A nanobody against an AsnC family regulator

The surface this nanobody covers is mostly helix and a neighbouring strand, with acidic, polar and hydrophobic side chains lying close together. It belongs to an AsnC family transcriptional regulator from Bacillota, and the sequence shown may be just one domain of that protein.

Target: MSCYFEIETKPDNLSQVTDILYKNDTVTQIYRVTGRDKLHVHAVASSSDEMELFLHNVIDTLPGIVSCSCNTILSRIKDIKGLRL

Starting nanobody: QVQLVESGGGLVQAGGSLRLSCAASGSISSYSSMGWYRQAPGKQRELVAAILSSGKIYYADSVKGRFTLSRDNAKNTVYLQMNSLKPEDTAVYYCNVWYQRAYWGQGTQVTVSS

Predicted complex (target, then binder):
């Protein structure tokens, strides 16, 4: 199950929020985008229960959040070409 | 367009009990999940208890066995029964609901005196 988050933070909290999300294994991609201190975040969990726990344990406890939305990704019409190591 | 109203906070002696309510209003067909959080002065907000859309309930370790979360779907309301309260439970308690985005209540103060 994959979700797409749009997260707006207070300016002073952007780096702290980014660090928390970067360290979390449920988060697969983080993009800083134009606008007020906004992040676009992709997350993947094995079930809807695991995704909801991520919401409550991680997202809902982030410092300085102004707004947060979540959309479930229904399909990947065109996907990112992966890095090979 | 979702409004959340917390109630039931107050001053209570250690060992006492309180029941918090969080009522959701507005044009809503369903909820994905709801949670209770608390924040003491100078501390980060922490999860207290959550009910998932599946009906599964999770508690923070510090409240397990003392707090009980329940939901009345007909009233779009969750309840947090808080028993064996300790001074460490003193905080502003917030509820939220996820419906495409997070909606938060304004909080209710719980104060536990020794």
């Amino acid at each position: 199950m994959s979700c797409y988050f749009e997260i707006e933070t207070k300016p002073d909290n952007l780096s702290q929020v980014t660090d928390i999300l970067y360290k979390n294994d449920t988060v697969t991609q983080i993009y800083r985008v134009t606008g007020r201190d906004k992040l676009h975040v992709h997350a993947v969990a094995s079930s809807s229960d695991e995704m909801e726990l991520f919401l409550h344990n991680v997202i809902d406890t982030l410092p300085g959040i102004v707004s947060c939305s979540c959309n479930t990704i229904l399909s990947r019409i065109k996907d990112i070409k992966g890095l090979r190591l | 367009q979702v409004q959340l109203v917390e109630s039931g906070g107050g001053l209570v002696q250690a060992g006492g009990s309180l029941r918090l309510s969080c009522a959701a209003s507005g044009s809503i067909s369903s909820y994905s999940s709801m949670g209770w959080y608390r924040q003491a002065p100078g501390k980060q907000r922490e999860l207290v208890a959550a009910i998932l859309s599946s009906g599964k309930i999770y508690y923070a370790d510090s409240v397990k066995g003392r707090f009980t979360l329940s939901r009345d779907n007909a009233k779009n309301t969750v309840y947090l029964q808080m028993n064996s309260l300790k001074p460490e439970d003193t905080a502003v308690y917030y509820c939220n609901v996820w419906y495409q985005r997070a909606y938060w209540g304004q909080g209710t103060q719980v104060t536990v005196s020794s």

Numbering runs sequentially along each chain, without an antibody numbering scheme. Every structure here, and every gain, loss or tie, is computed rather than measured. Each step changes the nanobody and compares it with the incumbent, the best design so far.

Step 1. Q: Is S53K expected to enhance or reduce affinity? A: Neither, so the incumbent stays. In CDR2, S53 hydrogen bonds to the target's E52 through both backbone and side chain. Lysine keeps the backbone bond and replaces the other with packing against E52, apparently an even trade.

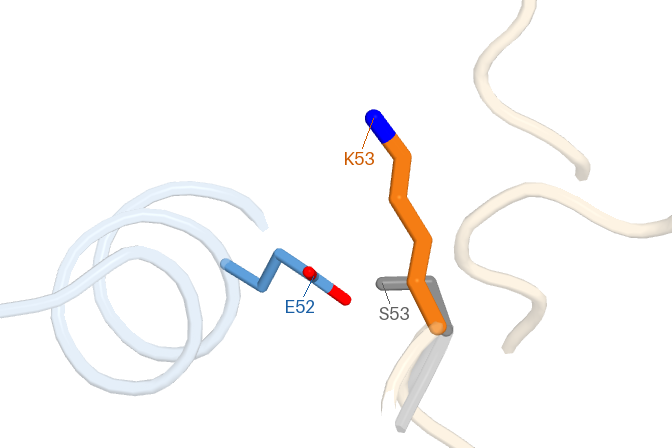
S53K beside the target's E52, with the old side chain gray, the new one orange and target residues blue. In every panel, a dashed line is a polar contact in that particular model; only those that persist from model to model count as bonds in the text.

Step 2. Q: Consider S54N+W98L. Does it raise, lower or preserve predicted binding? A: It lowers it. Asparagine keeps CDR2's hydrogen bond to the target's D49. In CDR3, W98 spans target residues L55, I59, D60 and C68 to C70 and hydrogen bonds to D60, whereas leucine lies against only E52, L55 and H56. The binder's L47 and Y99 gain contacts, but N96, Q100 and R101 lose theirs. Losing the large ring is the likelier cause, though the changes come together.

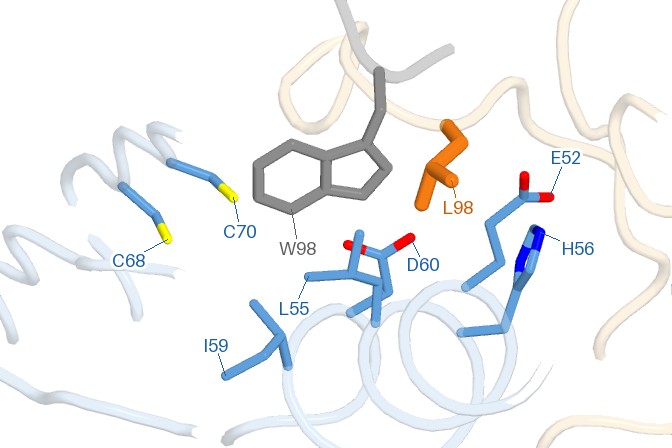
W98L with target residues E52, L55, H56, I59, D60, C68 and C70.

Step 3. Q: Is the A50Y+L52V variant predicted to bind more strongly? A: No, it appears to bind more weakly. Both positions are in CDR2. Tyrosine rests on the target's H56, as alanine does, gaining no new partner. L52 covers the target's D49, E52 and L53, while the shorter valine reaches only E52. Lost packing or the added bulk could be responsible.

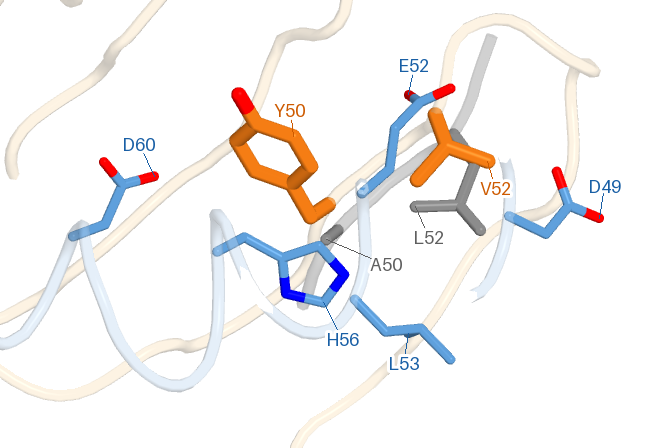
A50Y+L52V with target residues D49, E52, L53, H56 and D60.

Step 4. Q: What does S33N+S54R do to the modelled strength of the complex? A: It weakens it. In CDR1, asparagine keeps serine's hydrogen bond to the target's H56 and adds packing on E52. Arginine gives up the bond to the target's D49 and only grazes S48 and D49, forming no salt bridge despite its charge. The two effects cannot be separated.

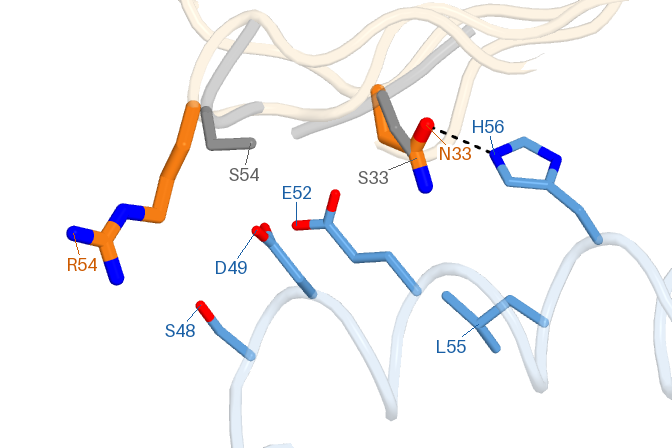
S33N+S54R with target residues S48, D49, E52, L55 and H56.

Step 5. Q: Would M34T+R101Q be expected to bind less well than the incumbent? A: Yes, less well. M34 in CDR1 just brushes the target's H56, and R101 in CDR3 lies against S69. The variant has no reliably modelled binding position, so contacts cannot explain the loss. Position 34 usually faces a nanobody's core, so threonine might disturb the support for CDR1.

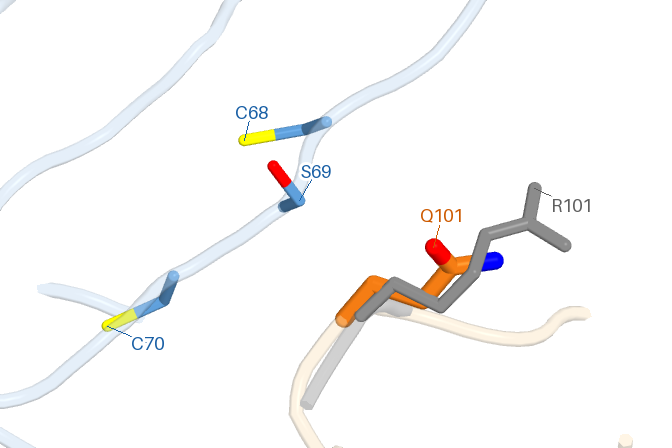
R101Q near target residues C68, S69 and C70, with the variant overlaid on the earlier design's pose.

Step 6. Q: Does Y58D show enhanced predicted affinity over the incumbent? A: Yes, and it becomes the new incumbent. Y58 in CDR2 packs against the target's L53. Aspartate keeps that contact and adds a hydrogen bond to the target's N57. A short side chain that accepts hydrogen bonds seems to suit this partly polar spot.

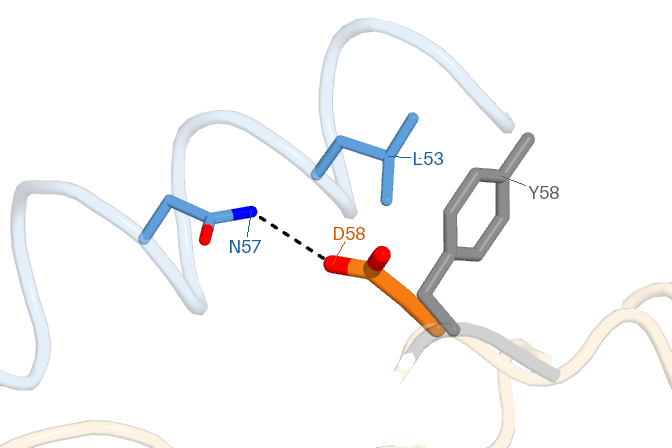
Y58D with target residues L53 and N57.

Step 7. Q: Is K56E expected to enhance or reduce affinity? A: It is expected to reduce it sharply. The binder's K56, in CDR2, forms a salt bridge with the target's D49. Glutamate puts a negative charge beside that aspartate, most likely turning attraction into repulsion.

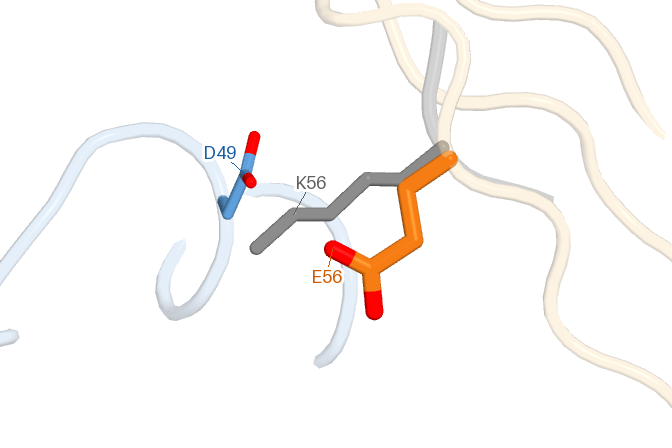
K56E beside the target's D49.

Step 8. Q: Consider N96F. Does it raise, lower or preserve predicted binding? A: It lowers it greatly. N96, at the base of CDR3, hydrogen bonds to the target's D60, as do the binder's Y37 and W98. With phenylalanine, the placement of the nanobody becomes uncertain. The ring cannot make that bond and may crowd the polar cluster.

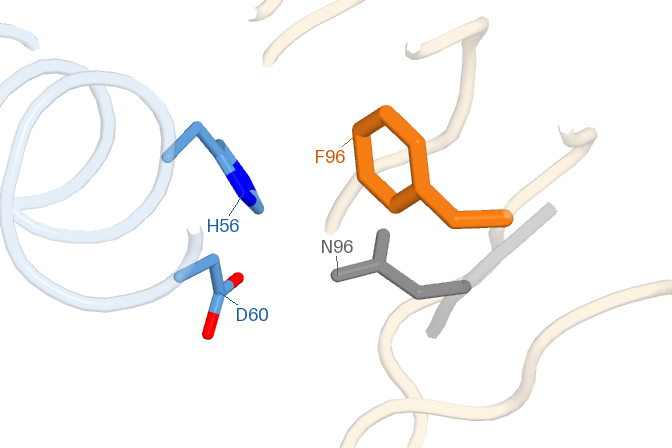
N96F with target residues H56 and D60.

Step 9. Q: Is the A102Q variant predicted to bind more strongly? A: Yes, it appears to, and it takes over as incumbent. A102 in CDR3 pairs backbone to backbone with C68 on the target's strand. Glutamine keeps that bond, packs against C68 and reaches D60 with a new hydrogen bond. The gain plausibly comes from engaging strand and helix at once.

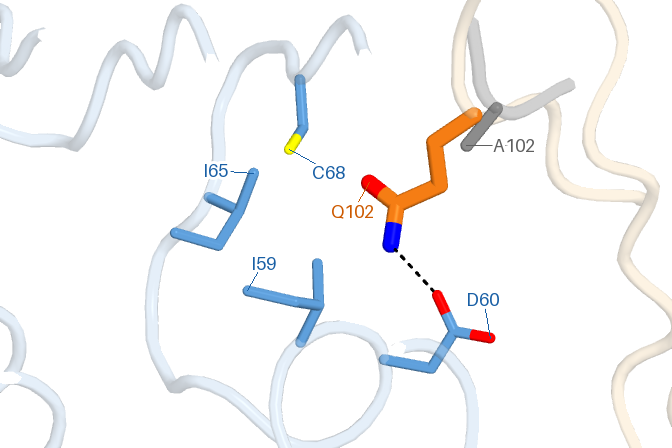
A102Q with target residues I59, D60, I65 and C68.

Step 10. Q: What does I57L+Q100N do to the modelled strength of the complex? A: Nothing notable, and neither change is kept. The binder's position 57, in CDR2, makes no consistent target contact with either side chain. Position 100, in CDR3, bonds to the target's C70 through the backbone, which asparagine does just as glutamine does.

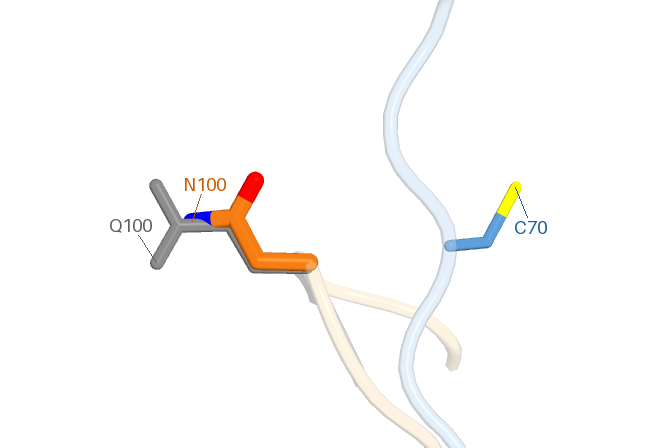
Q100N beside the target's C70.

Step 11. Q: Would L52F+Q102K be expected to bind less well than the incumbent? A: Yes, far less well. The changes replace the leucine covering the target's D49, E52 and L53 and the glutamine linking D60 and C68. No dependable pose emerges. Phenylalanine may be too bulky, or lysine a poor stand-in for the amide, and this step cannot tell which.

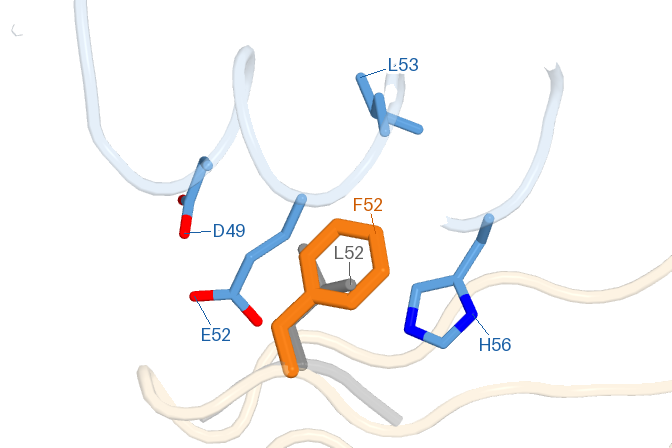
L52F with target residues D49, E52, L53 and H56.

Step 12. Q: Does S54A show enhanced predicted affinity over the incumbent? A: No, it is comparable, and serine stays. Alanine loses the hydrogen bond to the target's D49 and makes only glancing contact. That bond seems dispensable, perhaps because the binder's K56 also engages D49.

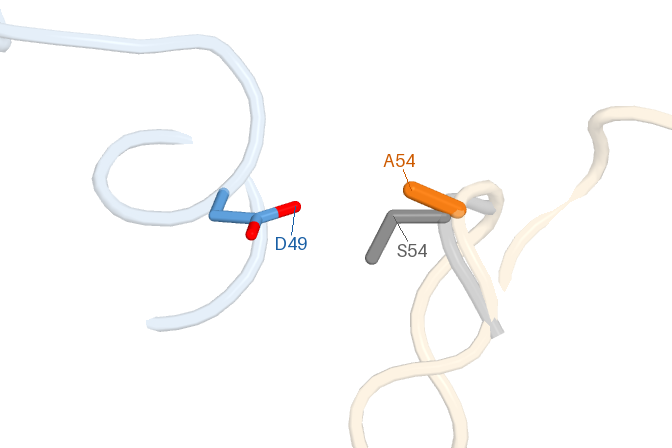
S54A beside the target's D49.

Step 13. Q: Is L52N expected to enhance or reduce affinity? A: A large reduction is expected. Leucine's packing on the target's D49, E52 and L53 gives way to a complex that cannot be modelled with confidence. Asparagine is similar in size but polar, suggesting a need for hydrophobic contact. Valine and phenylalanine also appear in poorer variants, so shape may matter too, though each has a companion change.

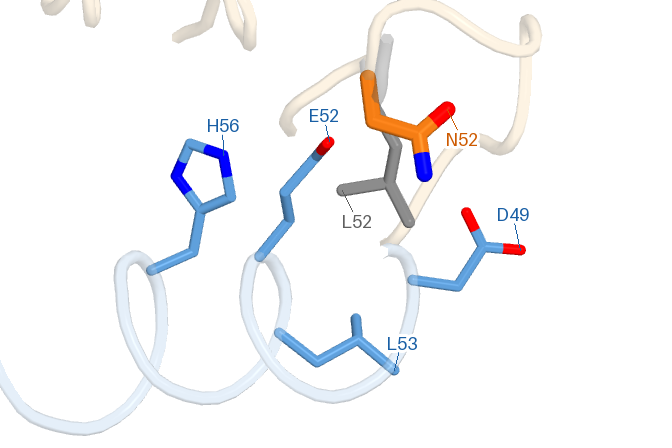
L52N near target residues D49, E52, L53 and H56, with the variant overlaid on the earlier design's pose.

Step 14. Q: Consider S33T+R101Q. Does it raise, lower or preserve predicted binding? A: It raises it, and both changes enter the incumbent. Threonine keeps the hydrogen bond to the target's H56 and, with its extra methyl group, packs on E52 and H56. Glutamine rests on the target's S69 as arginine does. The new contacts are at position 33, but this pair alone cannot assign credit. It does make M34T the stronger suspect in step 5.

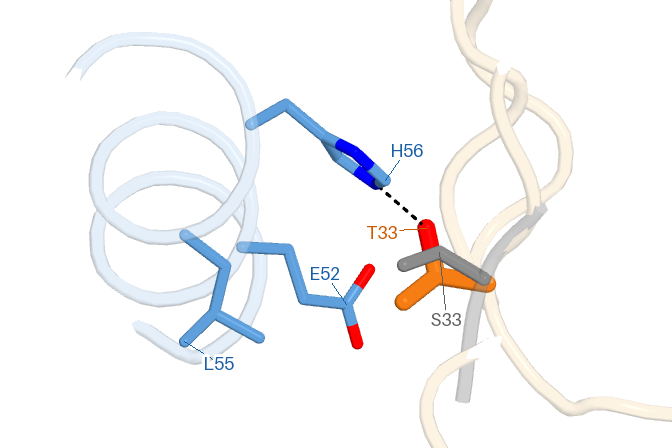
S33T with target residues E52, L55 and H56.

Step 15. Q: Is the S54A+D58A variant predicted to bind more strongly? A: No, it appears to bind much more weakly. A54 has no lasting target contact, and A58 scarcely reaches the target's L53. The binder's T33 also loses its bond to H56, and L52 slips off D49 and L53. S54A alone is neutral in step 12, which points to D58A or the combination. In this incumbent D58 shows only packing on L53, without the N57 bond, so that packing may help seat CDR2.

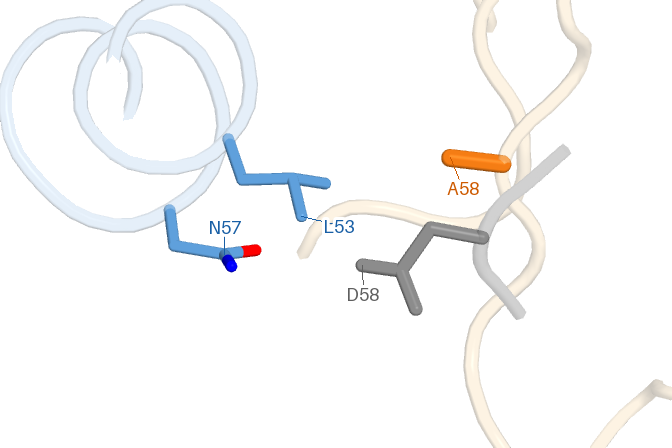
D58A with target residues L53 and N57.

Step 16. Q: What does T33S do to the modelled strength of the complex? A: It weakens it, so threonine stays. Serine retains the hydrogen bond to the target's H56 but loses the packing on E52 and H56. Since Q101 remains in place, this isolates threonine's contribution and suggests that its methyl group helps in step 14.

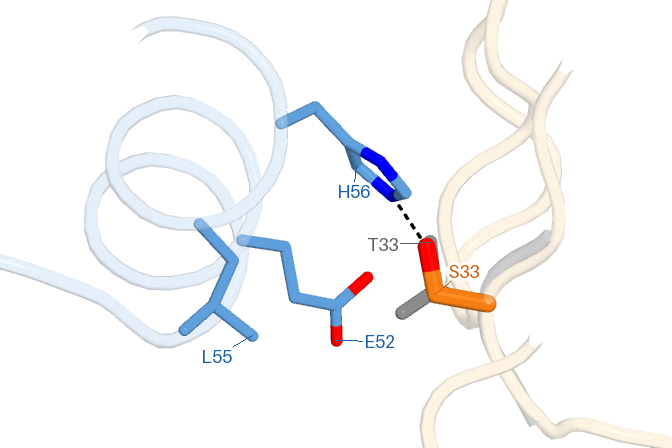
T33S with target residues E52, L55 and H56.

Step 17. Q: Would Q100N be expected to bind less well than the incumbent? A: No, about as well, and the incumbent stands. The backbone bond to the target's C70 persists, as in step 10, which probably explains why a shorter amide makes little difference.

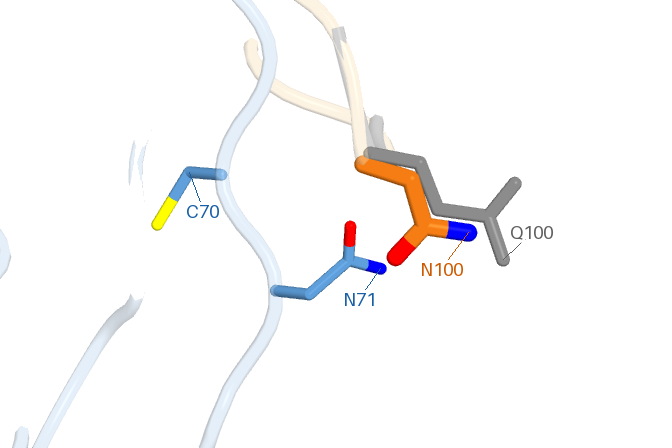
Q100N with target residues C70 and N71.

The best design overall is the one from step 14, carrying S33T+Y58D+R101Q+A102Q. It is predicted to bind far better than the starting nanobody, and its interface is modelled with confidence.

Final nanobody: QVQLVESGGGLVQAGGSLRLSCAASGSISSYSTMGWYRQAPGKQRELVAAILSSGKIDYADSVKGRFTLSRDNAKNTVYLQMNSLKPEDTAVYYCNVWYQQQYWGQGTQVTVSS

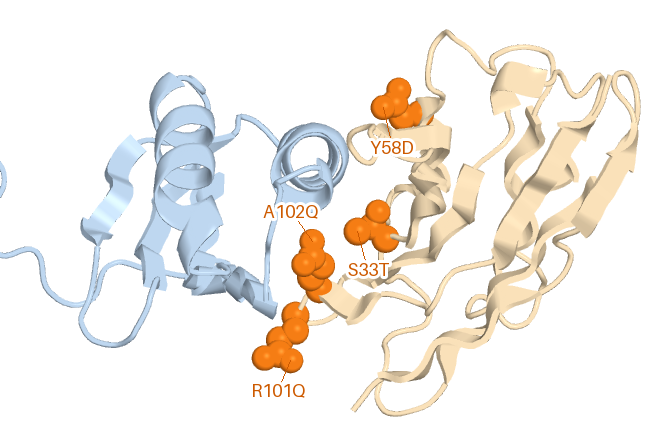
The whole final complex, with the target pale blue, the binder pale orange and side chains that differ from the start as orange spheres.

So what does this target want? Around its D60, the predictions favor hydrogen bonding partners: the binder's N96, Q102, Y37 and W98, whose broad ring also bridges helix and strand. Framework residues R45 and W104 contact D60 too, though neither is varied. Along the target's C68 to C70, the hydrogen bonds come from the CDR3 backbone, with glutamine or asparagine serving at binder position 100.

On the helix, the predictions favor threonine at binder position 33 to both bond and pack with the target's H56, hydrophobic leucine at 52, a positive charge at 56 facing D49, and aspartate at 58 against L53. Lysine at 53, alanine at 54 and leucine at 57 appear tolerated.

The clearest things the predictions advise against are a negative charge at binder position 56, a bulky nonpolar ring at 96 and a polar replacement at 52. Shrinking W98, cutting D58 back to alanine and replacing M34 also look risky, though that evidence comes only from paired changes.